# Side-chain swaps in a minibinder against a bacterial peroxiredoxin

The target, a bacterial thioredoxin-dependent peroxiredoxin: MLGIGDKFPDFKLQDQDDNWVTKSDTLGSKTIYYFYPKDDTPGCTVEACEIRDSMPHFEGVKVFGISPDSAKSHKKFVDKFSLNFRLLSDIDKLLCEACGVWSVKSMYGKAYMGVERTTFLVDEKGVVIKVWNKVKPQGHSAELREALSAQMSA

The starting minibinder, 92 residues long: SNFLKDFSNPKVVRAEMKDDGKLVILIFYVYKGPRPSEKAINKMIKKFGMKPEDVKYEMEEDSDKENAFAIFIPKMDTLREVVKFIFDNVFI

Backbone model:
Amino acid sequence: MLGIGDKFPDFKLQDQDDNWVTKSDTLGSKTIYYFYPKDDTPGCTVEACEIRDSMPHFEGVKVFGISPDSAKSHKKFVDKFSLNFRLLSDIDKLLCEACGVWSVKSMYGKAYMGVERTTFLVDEKGVVIKVWNKVKPQGHSAELREALSAQMSA
Amino acid sequence: SNFLKDFSNPKVVRAEMKDDGKLVILIFYVYKGPRPSEKAINKMIKKFGMKPEDVKYEMEEDSDKENAFAIFIPKMDTLREVVKFIFDNVFI
């Protein structure tokens, strides 16, 4: 799995409005990349809505949600919950795989492949400076706010 | 909002709620073992006059921590009674 000190992988993905986003577009700012399993599910919605409500505290920071869902699905999700940040469509799971978040998961002894809910904070040079693995949706935005506050104090 | 503390079930560690205007998202943190009853959820939908398409739910399992059952509920005056129903009936 991608760790602290690693370069965030290059990518070219579409957001919910079919606009392309690359890693180079994010350089020069801190960036939050949060990976989630699927649009319009209760856990992913809690996470997205808390991040939406925290966006005023992320001034100067780019925020992207990443999932295997299509741009069309992301657009519906954004519209339904009035999300105010960009969602990137990792249809082929290439970014998820490069970050090590497309993994074997288990439910009652049955194995399946899925996105492990994971967030990366990446600095202005594209280097990972913090990782949250196996994120619980509730309260995660407060963890992000705390981490960003500590970075600004340093 | 604080009424979640009025309810308990030995299978539930705690519950949390987010009211997002048109719907409410409930999260029940559950000990390992118990499963959400689809039959109980369908009974809840009928009992409280919900549209089935307005109710989505999922259980997220964690190897190291409690499991999380999350559910969409339409915003409604009987929310307290819905939460009580979930505490009493859904985890088997």

The binder's strands lie across the target's loop and helix from Asp40 to Glu50, which include the nonpolar Pro42 and Val46. Around them sit target Phe81, Met107, Tyr108, Arg117 and the loop from Lys136 to Gln138. All structures and binding effects here are predicted, not measured.

Each variant swaps binder residues in the working design, the best design so far.

## The rim of the interface

Binder Asp20, in a loop, forms a salt bridge with target Arg52. After swapping aspartate 20 to tyrosine, does the binder bind more or less avidly?

Far more avidly, the prediction says, and this becomes the working design. Tyr20 rests against target Cys49 and Phe81, and covering these nonpolar groups probably outweighs an exposed charge pair. Among other shifts, binder Tyr29 gains a hydrogen bond to target Gln138.

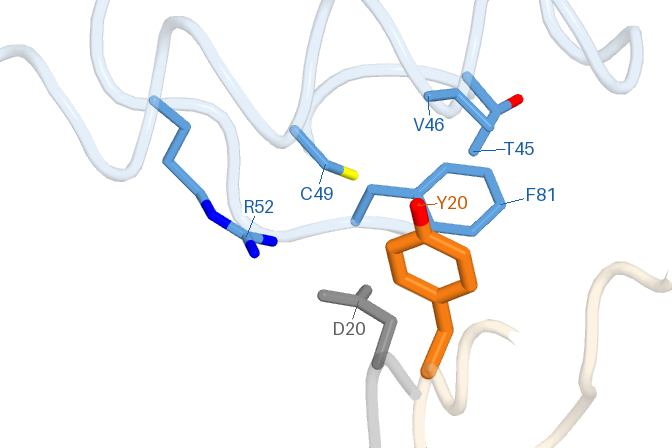
Aspartate 20 (gray) to tyrosine (orange), with target Cys49, Arg52 and Phe81 among the residues in blue. Here and below, any dashes link polar atoms that lie close in one sampled model; the discussion ignores those that don't recur across predictions.

Binder Pro34, in another loop, grazes target Tyr108. Is proline 34 to tyrosine a neutral change for binding?

No, it is predicted to be very detrimental, and proline stays. The tyrosine finds no steady partner, while binder Met59 and Asp62 lose contacts with target Met107 and Lys136, respectively. The bulky ring may disturb how this edge sits.

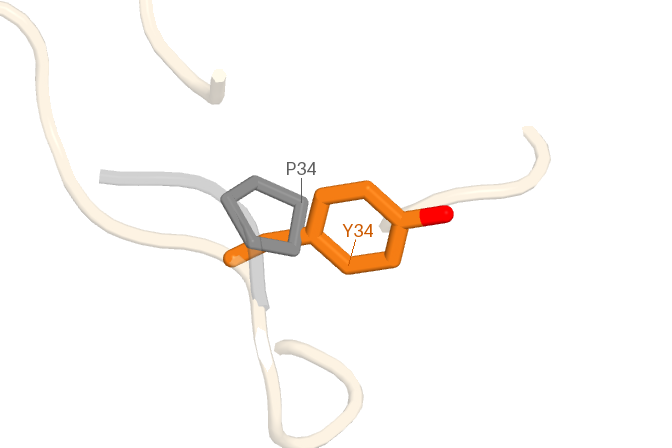
Proline 34 to tyrosine, with no target residue close enough to draw.

Binder Tyr29 hydrogen-bonds to target Gln138 from strand 2, and binder Ile71 brushes target Pro42 from strand 4. Which way does binding move with tyrosine 29 to phenylalanine plus isoleucine 71 to tryptophan?

Sharply downward in the prediction, so neither is kept. Phe29 lacks the hydroxyl for that bond, and Trp71 still only brushes the proline. The missing bond, the added bulk or both could be responsible.

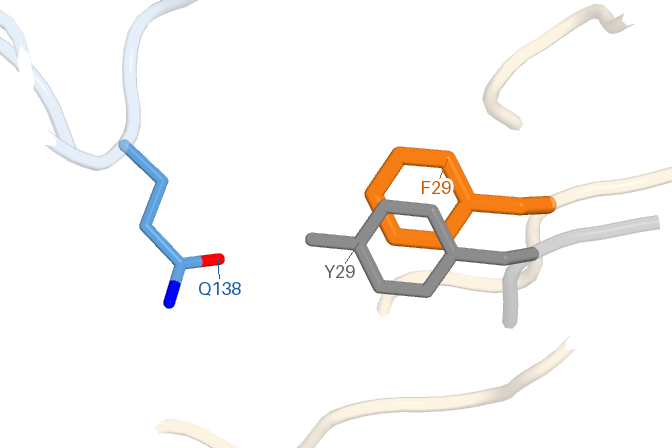
Tyrosine 29 to phenylalanine, beside target Gln138.

## The target helix and its flanks

Binder Glu58, on strand 3, lies against target Pro42 and hydrogen-bonds to the Gly43 backbone. Does glutamate 58 to glutamine make binding more or less avid?

Apparently neither: predicted binding is about level, and glutamate stays. Gln58 keeps both contacts and adds a hydrogen bond to target Thr41, so the negative charge seems dispensable.

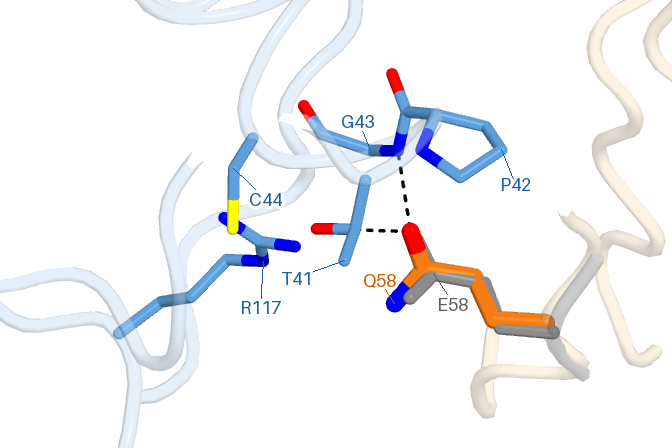
Glutamate 58 to glutamine, near target Thr41, Pro42 and Gly43.

Binder Tyr20 covers target Cys49 and Phe81, while binder Tyr29 bonds to target Gln138. Is tyrosine 20 to isoleucine with tyrosine 29 to methionine neutral?

No, it weakens predicted binding, and both tyrosines remain. Ile20 reaches only Phe81, and Met29 has no lasting contact. Both variants that remove Tyr29 suffer, suggesting that it matters, though neither changes it alone.

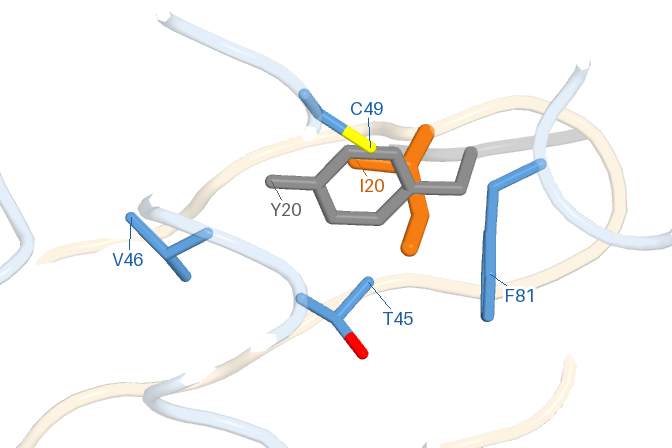
Tyrosine 20 to isoleucine, near target Cys49 and Phe81.

On the flank away from Tyr20 and its nonpolar patch, binder Met59 on strand 3 meets target Met107 and Tyr108. Where does binding go with tyrosine 20 to arginine and methionine 59 to arginine?

Steeply downward, as computed, and the pair is dropped. The binder cannot be placed reliably, so its new contacts are unknown. Bringing charges to two largely nonpolar patches is a plausible cause.

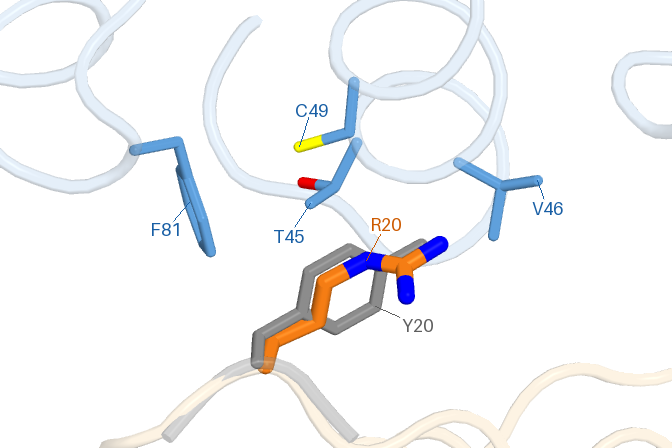
Tyrosine 20 to arginine, overlaid on the working design's pose near target Cys49 and Phe81.

Binder Lys18, on strand 1, touches target Val46 and Gln138 and pairs with Glu50; the binder's loop residue Arg35 leans on target Tyr108. After lysine 18 to leucine and arginine 35 to tyrosine, is binding more or less avid?

Less avid, by prediction, so neither carries forward. Leu18 keeps only Val46, while Tyr35 meets target Met107 and Tyr108 and bonds to the latter's backbone. Binder Ile27, Pro36 and Met59 also lose contacts, and the combined losses may outweigh the gains.

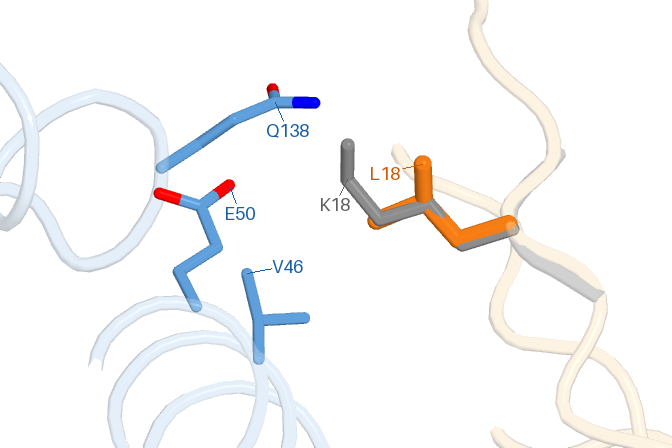
Lysine 18 to leucine, with target Val46, Glu50 and Gln138.

Near Lys18 and its salt bridge, binder Ile25 on strand 2 sits against target Pro42, Thr45 and Val46. Is lysine 18 to valine with isoleucine 25 to valine neutral?

Yes, about neutral as modelled, and the working design stands. Val18 just skims target Gln138, while Val25 retains Pro42 and Val46. The bridge to Glu50 therefore looks nonessential, and its loss alone is unlikely to explain the previous result.

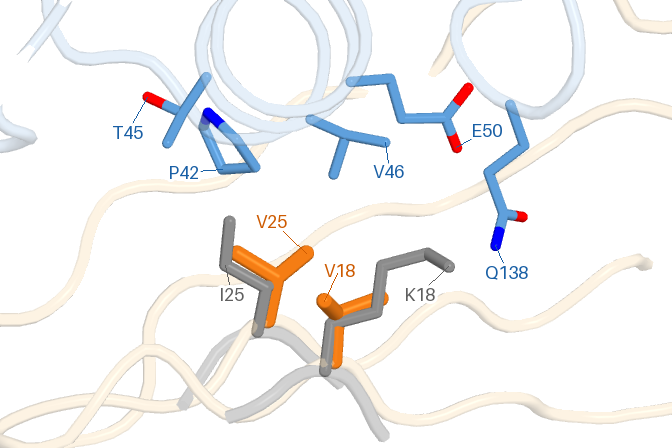
Lysine 18 and isoleucine 25 to valines, near target Pro42, Val46 and Glu50.

## The Pro42 patch and neighbouring loops

On strand 4, binder Ala70 touches target Pro42, and binder Phe72 spans target Asp40, Thr41, Pro42 and Thr45. Which direction does binding move with alanine 70 to phenylalanine and phenylalanine 72 to leucine?

Upward in the prediction, and both join the working design. Phe70 fits against target Pro42, Gly43, Val46 and Pro137, while Leu72 keeps only Pro42. The new ring probably fills nonpolar space that alanine leaves empty, although the swaps are not separated. Binder Tyr20 loses its contact with target Phe81.

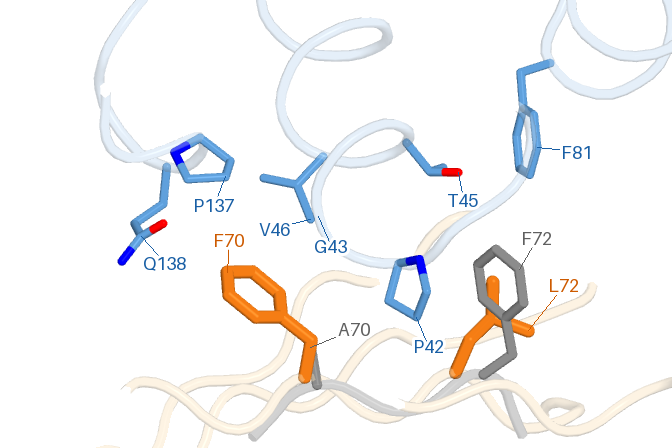
Alanine 70 to phenylalanine and phenylalanine 72 to leucine, with target Pro42, Gly43, Val46 and Pro137.

Binder Pro34 still only grazes target Tyr108. After proline 34 to valine, does the binder hold on more or less avidly?

Neither, it seems: computed binding looks unchanged, and the variant is set aside. Val34 makes no stable contact. This suggests that the trouble with tyrosine here comes from its own side chain more than from losing proline.

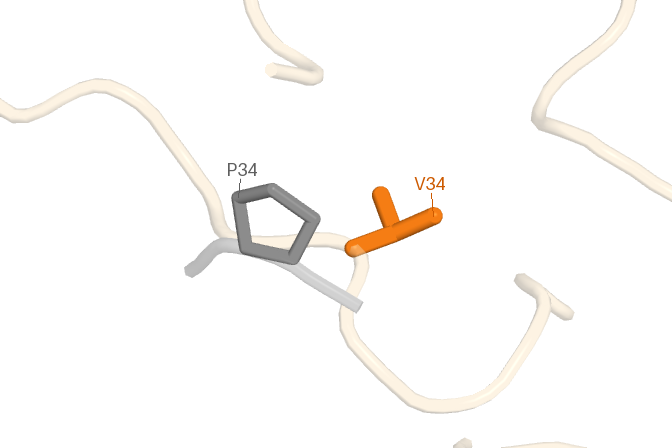
Proline 34 to valine, with the earlier binder overlaid on the new pose and no target residue near enough to draw.

Binder Asp62, on strand 3, holds target Lys136 through packing, a salt bridge and a backbone hydrogen bond. Is aspartate 62 to tyrosine neutral when paired with proline 34 to valine at the Tyr108 edge?

Yes, it is predicted to be neutral, and the pair is not adopted. Val34 again has no partner, and Tyr62 simply lies along the lysine. That packing may compensate, or the polar links may be worth little.

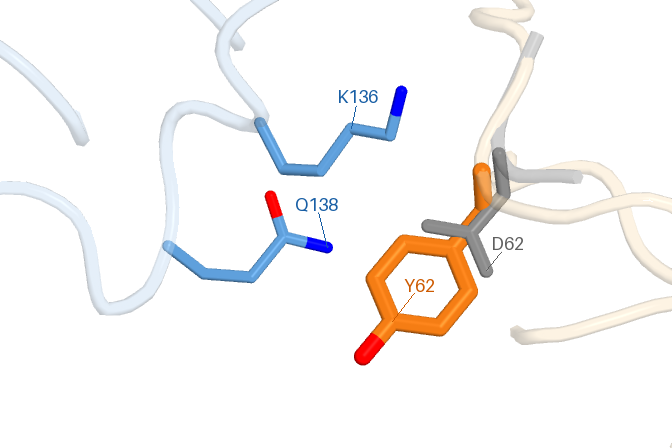
Aspartate 62 to tyrosine, beside target Lys136 and Gln138.

The binder's loop residue Pro36 skims target Tyr108, and binder Glu58 meets target Pro42 and Gly43. Which way does binding go with proline 36 to phenylalanine and glutamate 58 to tyrosine?

Far downward, as modelled, so both are discarded. Phe36 settles on Tyr108, and Tyr58 keeps the old contacts while adding target Thr41 and a hydrogen bond to Arg117. Binder Phe70 does lose target Val46, but otherwise the contacts do not explain so large a drop.

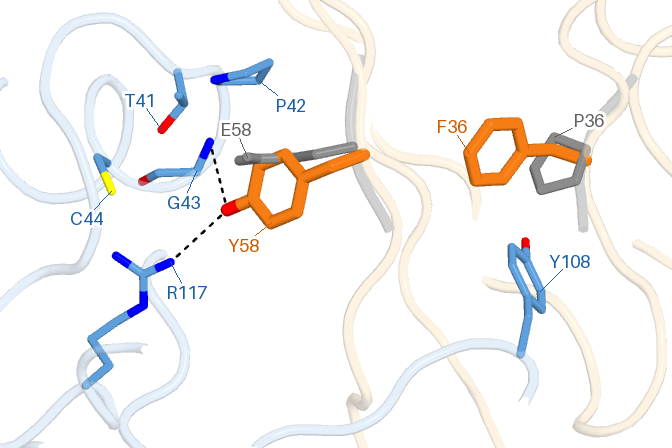
Proline 36 to phenylalanine and glutamate 58 to tyrosine, near target Thr41, Pro42, Tyr108 and Arg117.

Binder Leu72 rests on target Pro42, while binder Pro34 hardly reaches target Tyr108. After leucine 72 to threonine with proline 34 to valine, is binding more or less avid?

More avid, the prediction indicates, and both enter the working design. Thr72 only brushes Pro42, and Val34 has no steady contact. Since the valine is neutral alone, threonine probably supplies the gain. The contacts do not show why, though a small polar residue may suit this strand position.

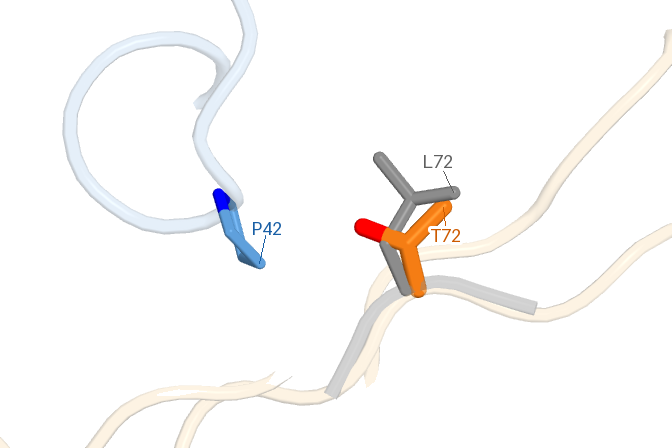
Leucine 72 to threonine, beside target Pro42.

## The polar contacts of strand 3

Binder Lys56 forms a salt bridge and backbone hydrogen bond with target Asp40, touches Pro42, and sits near the target's like-charged Lys80. Binder Glu58 still meets target Pro42 and Gly43. Is lysine 56 to arginine with glutamate 58 to phenylalanine neutral?

No, it is detrimental to predicted binding and is not kept. Arg56 preserves most of lysine's contacts, whereas Phe58 loses glutamate's and merely grazes target Tyr112. A ring at 58 may fit poorly, though both aromatic swaps there come with another change.

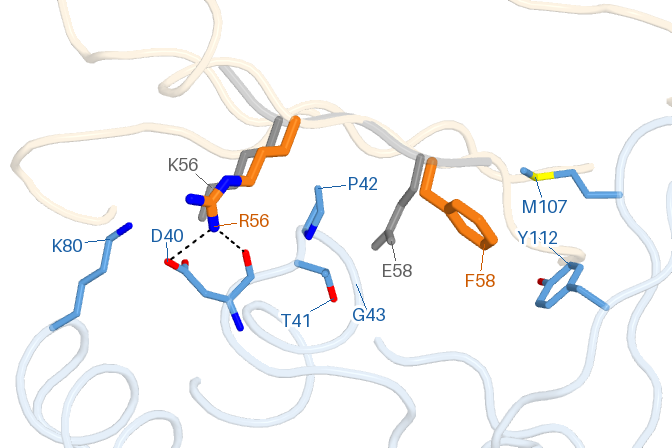
Lysine 56 to arginine and glutamate 58 to phenylalanine, with target Asp40, Pro42, Lys80 and Tyr112.

Starting from those same contacts with target Asp40, Pro42 and Gly43, where does binding move with lysine 56 to leucine and glutamate 58 to aspartate?

Nowhere much; the prediction stays flat, and the working design stands. Leu56 touches only Pro42, and Asp58 has no steady partner. These polar bonds may add little, or relief from repulsion by target Lys80 may offset their loss.

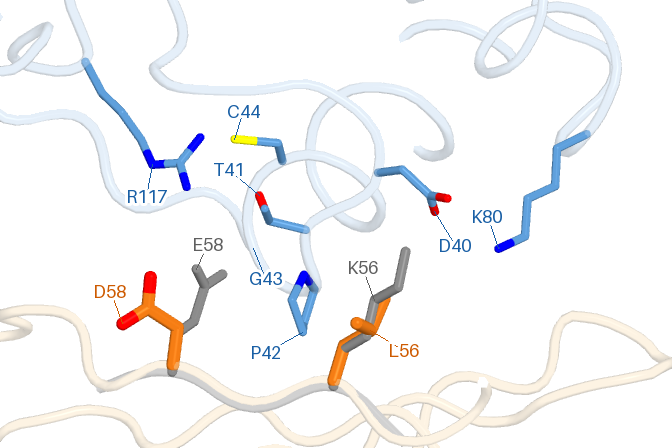
Lysine 56 to leucine and glutamate 58 to aspartate, near target Asp40, Pro42, Gly43 and Lys80.

Binder Gly49, in a loop, has no lasting target contact, while binder Asp62 now bonds to target Gln138 as well as Lys136. Do glycine 49 to lysine and aspartate 62 to tyrosine make binding more or less avid?

Apparently neither; expected binding is much the same, and neither is retained. Lys49 finds no partner, and Tyr62 again lies along Lys136, supporting the idea that position 62 is tolerant.

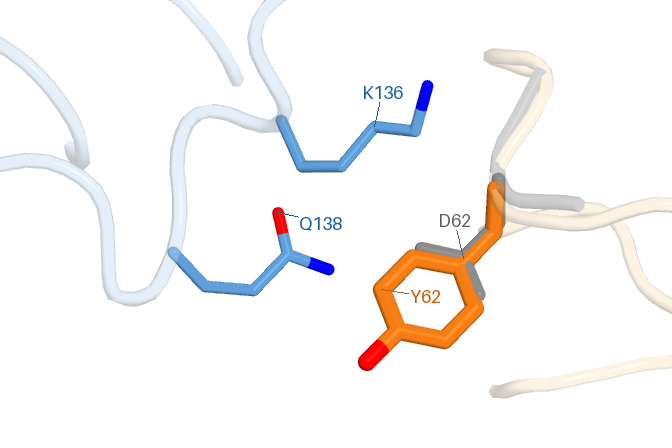
Aspartate 62 to tyrosine, with target Lys136 and Gln138.

## The whole interface

The best design overall carries Tyr20, Val34, Phe70 and Thr72, and is predicted to bind far better than the start, with a confidently modelled interface: SNFLKDFSNPKVVRAEMKDYGKLVILIFYVYKGVRPSEKAINKMIKKFGMKPEDVKYEMEEDSDKENAFFITIPKMDTLREVVKFIFDNVFI

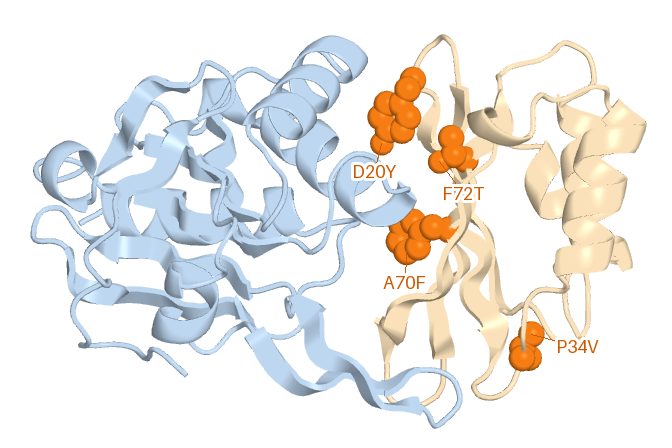
The final complex, with the target pale blue, the binder pale orange and side chains that differ from the start as orange spheres.

The predictions favor nonpolar cover for the target's Pro42, Val46 and Cys49. That means tyrosine at binder position 20, an aliphatic side chain at 25 and phenylalanine at 70, alongside a small threonine at 72. Binder Leu23, Ile27 and Glu60 meet target Phe81, Gln138 and Arg117, respectively, but are never varied.

At the edges, the predictions favor keeping binder Tyr29 for its hydrogen bond, and Arg35 and Met59 against target Tyr108 and Met107, though this evidence comes from paired swaps. The charges at binder positions 18, 56, 58 and 62 look replaceable. The clearest thing to avoid is tyrosine at 34. Less certainly, the predictions disfavor aromatic rings at 35, 36, 58 and 71, and arginines at 20 and 59 together.